Designing a minibinder against a DUF4359 protein from Rosistilla

Target, a DUF4359 domain-containing protein: MPFKFQTGIVLGGVTVALALTNPTKEDHVRKLAAETLAPYSAEGSDSSLVRIGTAFAESFSDSVVDYHNYLLFSTTTRAGSDERLTLGFFRFVHVEKRSD

Starting binder, 94 residues: SAEANVAFAERLYDFARDVAEDVMEQPNPSDRLVTAVTFGIAGSKAFARLVIGDIESDEDLSDEEKEDLKEELRELIRDAKALAKRFRRKVASN

Predicted complex (target, then binder):
């Protein structure tokens, strides 16, 4: 009997942790833009042009995706579409589409 | 390097083109989305122009190298203009 109560406390704690670490739209957009530009991020360049281009890619991504908060996890889709682009949970964002 | 900046500009254009093509497949895209894509294509052109300016001021490039790289960006700009026109026509036909 007591082990069911301890399980409830652990599950409650995990639920709160997942909710508090659910990635934001900005987190999803940043990851989506980074994956899109991945071939060029390997150069390690910190030039002003790369920063401007990356900011543009993030702004563009933000304007063309919808963010869906499911409390314990989150997704983005292309605006006007149900096709999932990213899945976010526990501070991680996974990009579903290939950027090649 | 200047070649890397040109490749980055091409990747930004490819990103905008891929999104525009996805949106053109939608039967009735929202006005907000149409505006966003139009702005994205225009932004990719603007970035290509910034790269042209950077190439023109590059002291390590010969005049021939500068002209070759700028011509690549001019072609990209022409492609972006054609994409914007095609996008506008396709969306208007819906």
């Amino acid at each position: 009997m007591p082990f069911k109560f301890q399980t409830g406390i652990v599950l409650g704690g995990v639920t709160v942790a997942l909710a508090l670490t659910n990635p934001t739209k900005e987190d999803h957009v940043r990851k989506l833009a980074a994956e899109t530009l991945a071939p060029y991020s390997a150069e390690g360049s910190d030039s002003s042009l790369v920063r401007i281009g990356t900011a543009f890619a993030e702004s563009f991504s933000d304007s063309v995706v919808d963010y869906h908060n499911y409390l314990l996890f989150s997704t983005t889709t292309r605006a006007g579409s149900d096709e999932r682009l990213t899945l976010g949970f526990f501070r991680f964002v996974h990009v579903e589409k290939r950027s090649d | 390097s200047a070649e890397a900046n040109v490749a980055f500009a091409e990747r930004l254009y490819d990103f905008a083109r891929d999104v525009a093509e996805d949106v053109m497949e939608q039967p009735n895209p929202s006005d907000r989305l149409v505006t966003a894509v139009t702005f994205g294509i225009a932004g990719s052109k603007a970035f290509a122009r910034l790269v042209i300016g950077d190439i023109e001021s590059d002291e390590d490039l010969s005049d021939e190298e500068k002209e070759d790289l700028k011509e690549e960006l001019r072609e990209l700009i022409r492609d972006a203009k054609a994409l914007a026109k095609r996008f506008r026509r396709k969306v208007a036909s819906n």

The site is a largely helical, hydrophobic surface that includes target Leu37, Tyr40, Leu49, Phe56, Phe60 and Val64, with Arg78 on a neighboring strand. Helices 1 and 2 of the binder lie against it. All structures and effects here come from comparing computed models, and none was measured. Each step mutates the current lead, initially the starting binder.

1. What does Gly40Phe/Gly43Ala/Asp54Glu, all in helix 2, do? Result: The variant ranks far lower, with no reliable bound model. Both glycines grazed target Phe56, Gly40 also grazed Phe60, and Asp54 lay against target Leu49. Added side chains may crowd the aromatic rings, though the mutations cannot be judged separately. The starting binder remains the lead.

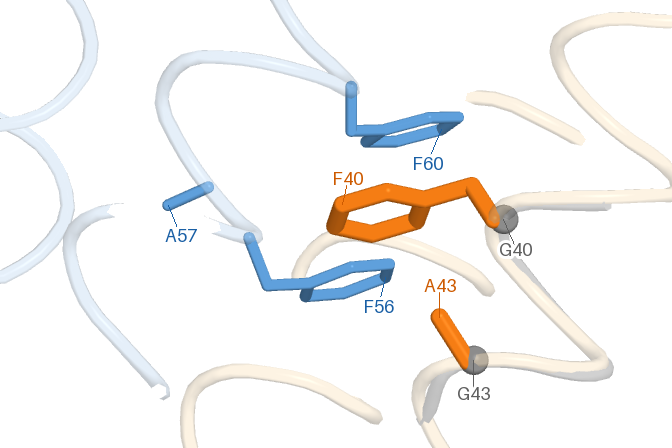
Gly40Phe and Gly43Ala near target Phe56, Ala57 and Phe60, with old side chains gray, new ones orange and target residues blue. These views use one predicted model apiece and draw its polar contacts as dashes; the text follows the consensus of the predictions, so the two can differ.

2. How does Phe15Leu/Gly40Glu/Leu50Met fare? Result: It is predicted to bind much worse and is dropped. Phe15 in helix 1 rested on target Phe60 and Ser61, and Leu50 on target Leu49 and Ile52. No dependable pose emerges, but a bulkier, charged residue at 40, beside the target's phenylalanines, is a plausible cause.

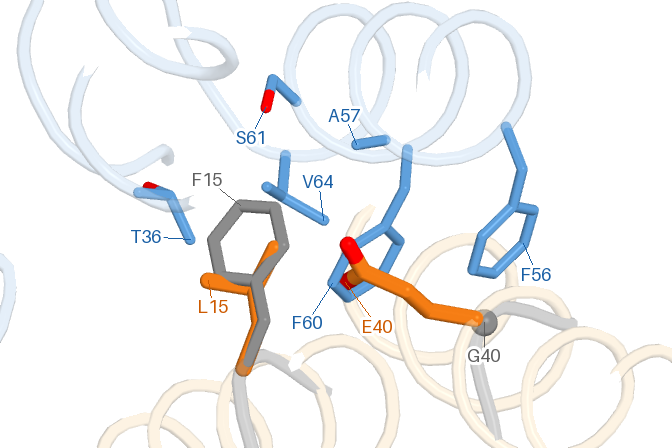
Phe15Leu and Gly40Glu with target Phe56, Phe60 and Ser61.

3. What follows from Phe8Leu/Thr38Leu/Leu50Phe? Result: The calculation favors it, and it becomes the current lead. In helix 1, Leu8 keeps target Tyr40 and trades Leu37 and Gly53 for Val50, while binder Leu12 picks up Leu37. Phe50 covers target Leu49 and Ile52 as leucine did, and position 38 has no lasting contact either way. The smaller residue at 8 may let the helix settle better.

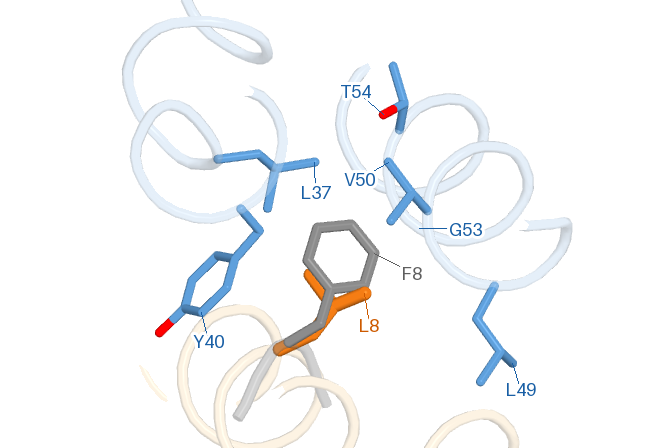
Phe8Leu among target Leu37, Tyr40, Val50 and Gly53.

4. What is the effect of Ala7Ser/Gln26Ser/Gly43Ser? Result: The design is strongly disfavored, and the lead stands. Ala7 touched target Tyr40, while Gln26, in a loop, hydrogen-bonded to the backbone of target Ala79 and lay against Gly80. The new placement is uncertain, but serine may be too short for that bond and too polar beside target Tyr40 and Phe56.

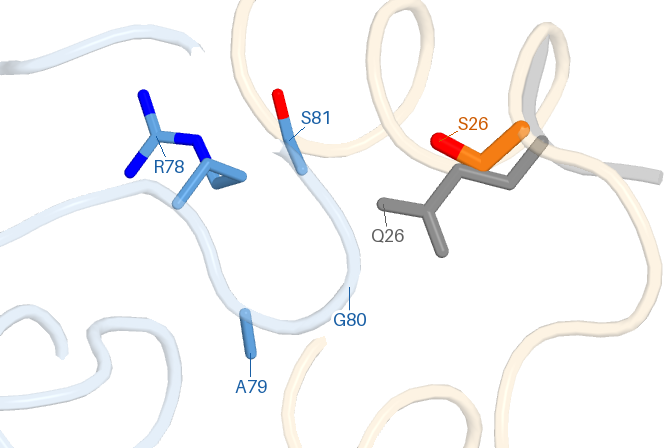
Gln26Ser beside target Ala79 and Gly80.

5. How does Gln26Arg/Ser44Gln/Asp54Gly compare? Result: It ranks far below the lead, without a trustworthy pose. Ser44 and Asp54 only brushed target Phe56 and Leu49, respectively. Arginine may not reproduce the hydrogen bond of Gln26 and brings positive charge near target Arg78, while glycine could loosen helix 2.

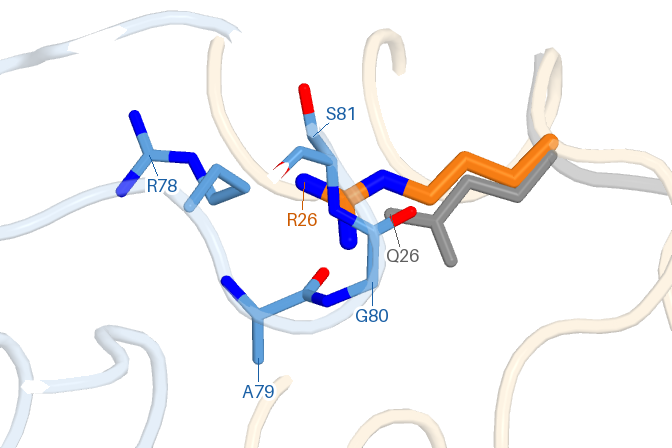
Gln26Arg near target Arg78, Ala79 and Gly80.

6. What happens with Asn5His/Phe15Val/Leu33Ala/Phe47Ala? Result: Predicted binding is much worse, so none is kept. Asn5 met target Leu49; Phe15 covered target Thr36, Ala57 and Phe60; Leu33 met target Val64 and Ala79; and Phe47 covered target Leu49, Ile52 and Gly53. Shrinking the three hydrophobic residues probably removes too much buried surface, and no convincing complex forms.

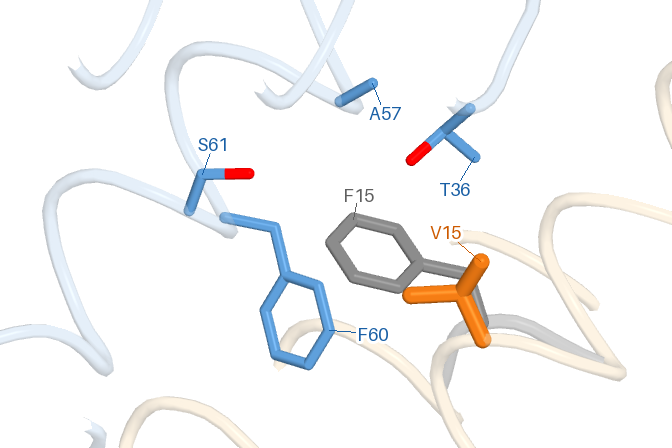
Phe15Val facing target Thr36, Ala57 and Phe60.

7. What does Lys45Ile/Phe50Leu do to helix 2's binding face and its surroundings? Result: The calculation strongly disfavors the pair, which yields no reliable pose and is discarded. Lys45 had no persistent target contact, and Phe50 lay on target Leu49 and Ile52. Leucine reached those same residues in the starting binder, so the contacts do not explain the drop.

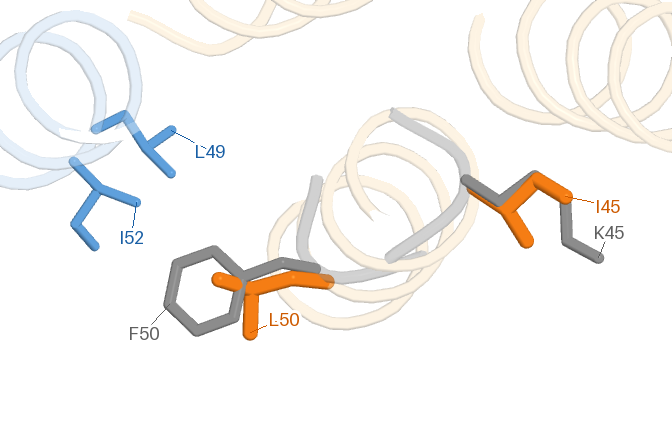
Phe50Leu and Lys45Ile, with target Leu49 and Ile52.

8. How does Arg11Ile/Phe15Tyr, both in helix 1, fare? Result: It ranks much lower and leaves the lead unchanged. Arg11 stretched across target Thr36 and Tyr40, a reach that short, branched isoleucine may lack. Tyrosine retains the ring that sat on target Phe60. Without a credible pose, neither mutation can be singled out.

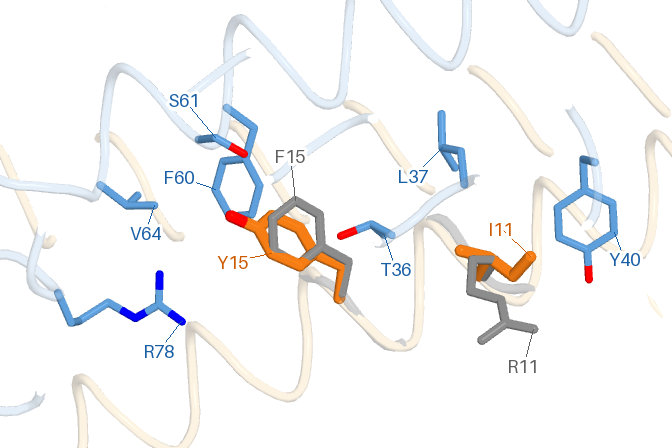
Phe15Tyr and Arg11Ile near target Thr36, Tyr40 and Phe60.

9. What comes of Leu12Tyr/Ala16Val/Asp22Asn/Asp54Glu? Result: The variant is predicted to bind far worse, has no dependable placement and is set aside. Leu12 fitted against target Leu37 and Phe56, and Ala16 against target Phe60, where larger residues may not fit. Asn22 gives up the charge behind a salt bridge to target Arg78, though it also removes a like charge near target Glu83. Asp54 was only marginally in contact.

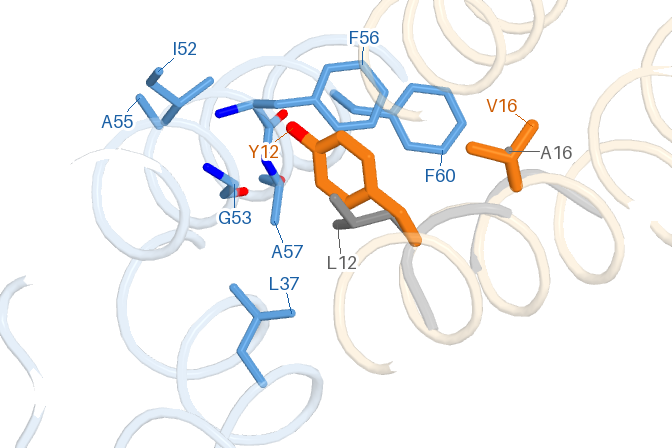
Leu12Tyr and Ala16Val against target Leu37, Phe56 and Phe60.

10. What is the outcome of Arg11Asn/Leu12Asn/Gly43Pro? Result: It is heavily disfavored, and the lead holds. Short polar asparagines seem poor substitutes for Arg11 on target Tyr40 and Leu12 on target Leu37 and Phe56. Proline may also kink helix 2. The bound model is too uncertain to distinguish these causes.

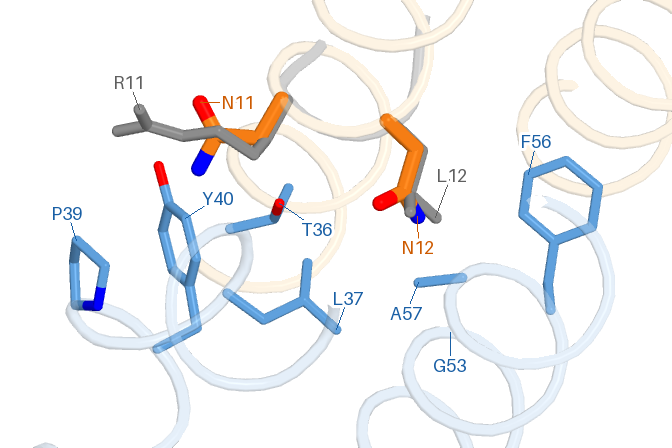
Leu12Asn and Arg11Asn near target Leu37, Tyr40 and Phe56.

11. How does Gly40Tyr/Gly43Trp/Phe50Tyr/Asp54Val rank? Result: Far lower, with no settled pose, so it is not adopted. Large rings replace the glycines that skimmed target Phe56, while Tyr50 and Val54 alter the surface facing target Leu49. As in step 1, the glycines' light contact may reflect a lack of room.

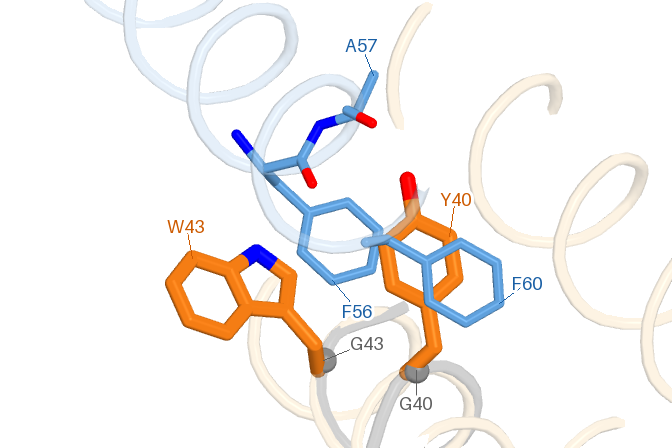
Gly43Trp and Gly40Tyr beside target Phe56, Ala57 and Phe60.

12. What does Phe39Asp/Phe47Ile, both in helix 2, do? Result: It is predicted to bind better and takes over as the current lead. Ile47 lies against target Phe56, whereas Phe47 covered Leu49, Ile52 and Gly53, so the position stays hydrophobic but changes partners. Neither Phe39 nor Asp39 holds a target contact. The contacts do not reveal which mutation helps.

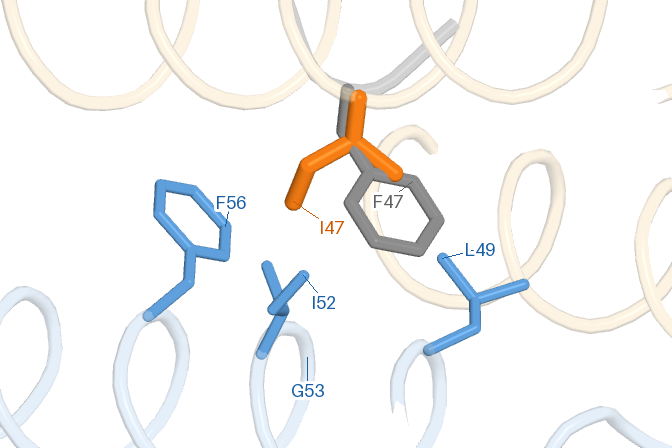
Phe47Ile with target Leu49, Ile52, Gly53 and Phe56.

13. What happens with Ser1His/Arg11Met/Gly40Phe/Phe50Val? Result: The design ranks far lower, lacks a reliable pose and is dropped. Ser1 made a backbone hydrogen bond with target Gly44. Arg11 donated one to the backbone of target Thr36, which a methionine side chain cannot do. Val50 offers target Leu49 less surface, and Phe40 may again crowd target Phe56 and Phe60.

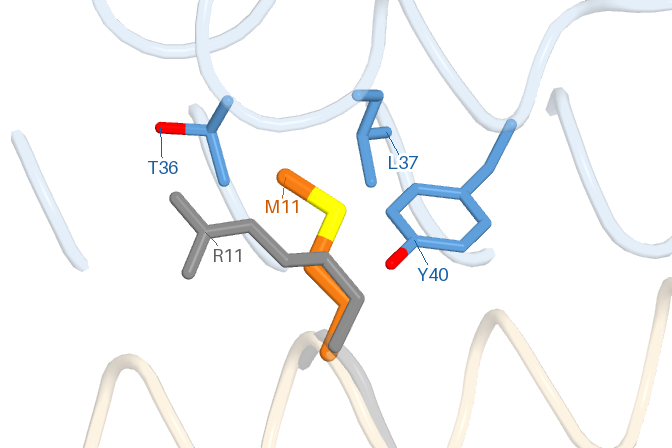
Arg11Met near target Thr36, Leu37 and Tyr40.

14. How does Asp22Asn/Gln26Arg/Ile47Lys compare? Result: The calculation disfavors it by a wide margin, and the lead stays. The mutations remove the charge paired with target Arg78, replace the glutamine bonded to target Ala79, and put a charge where isoleucine met target Phe56. Any of these could explain why no convincing complex is found.

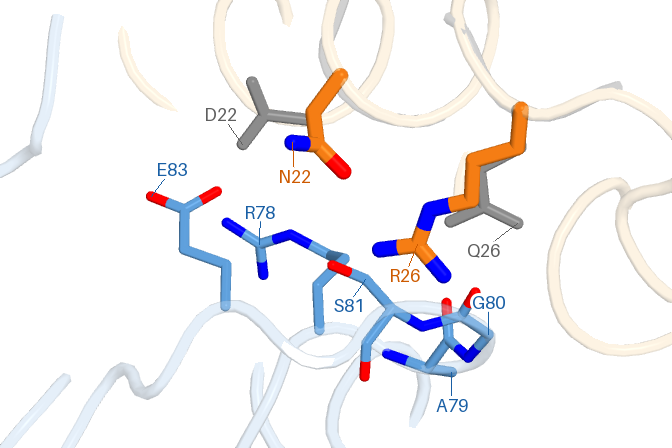
Gln26Arg and Asp22Asn near target Arg78, Ala79 and Glu83.

15. What is the effect of Leu8Ile/Phe15Tyr/Ile47Phe/Phe50Leu? Result: It ranks higher and becomes the current lead. Ile8 keeps target Tyr40 and Val50 and exchanges Leu49 for Leu37. Tyr15 keeps target Thr36 and Phe60, leaves Ala57 and hydrogen-bonds to Ser61. Phe47 returns to target Leu49, Ile52 and Gly53, and Leu50 stays on Leu49.

Elsewhere, binder Ala4 gains target Tyr40, Arg11 leaves that ring but bonds to the backbone of target Ala38, Leu12 shifts from target Gly53 to Ala57, and Val51 loses target Leu49. The new hydrogen bonds may contribute. Leu50 and Tyr15 also appeared in steps 7 and 8, so those drops probably reflect the accompanying mutations or the different background.

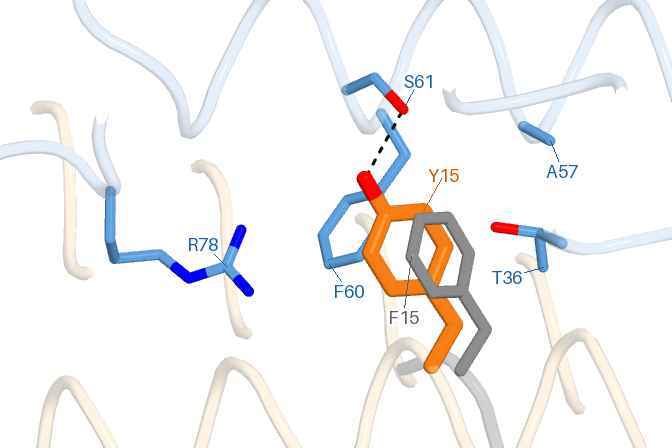
Phe15Tyr with target Thr36, Phe60 and Ser61.

16. What does Ile8Leu/Tyr15Leu do? Result: It is predicted to bind worse and is not kept. Leu8 holds target Leu37 and Val50 but loses Tyr40. Leu15 touches target Thr36, Ala57 and Phe60 but cannot hydrogen-bond to Ser61. Binder Arg11 also loses its bond to target Ala38, and Leu12 loses target Leu37 and Ala57, suggesting a looser fit along helix 1.

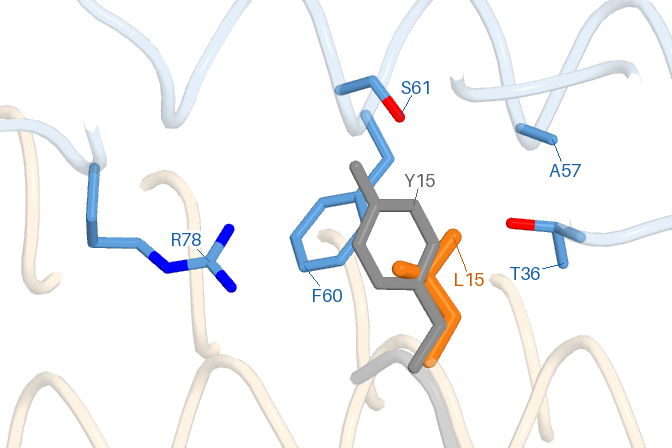
Tyr15Leu with target Thr36, Ala57, Phe60 and Ser61.

The best design is that of step 15, which carries Phe8Ile/Phe15Tyr/Thr38Leu/Phe39Asp relative to the start. It ranks far above the starting binder, and its interface is modelled with confidence.

Final sequence: SAEANVAIAERLYDYARDVAEDVMEQPNPSDRLVTAVLDGIAGSKAFARLVIGDIESDEDLSDEEKEDLKEELRELIRDAKALAKRFRRKVASN

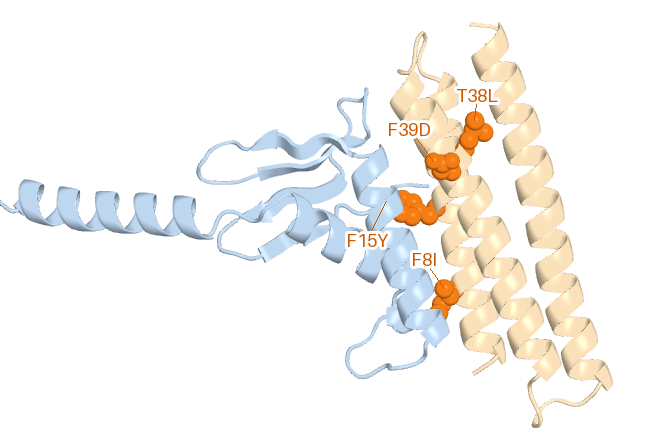
The final complex, with the target pale blue, the binder pale orange and side chains that differ from the start as orange spheres.

The predictions favor a hydrophobic stripe along binder helix 1: Ile8 against target Leu37, Tyr40 and Val50, Leu12 against target Leu37 and Phe56, and Tyr15, a small Ala16 and Val19 around target Phe60. On helix 2, they favor hydrophobic residues at 33, facing target Val64, and at 47 and 50, facing target Leu49, though the identities at 47 and 50 can vary.

Polar side chains complete the modelled interface. Arg11 bonds to the backbone of target Thr36 and Ala38, Tyr15 to target Ser61, and Gln26 to the backbone of target Ala79, while Asp22 forms salt bridges with target Arg78 and Arg98.

The calculations argue against replacing Gly40 or Gly43, putting polar or charged residues on the hydrophobic contacts, shrinking several of those contacts at once, or giving up Arg11, Asp22 or Gln26. Because every step combined mutations, these are predicted patterns, and no single residue's contribution is isolated.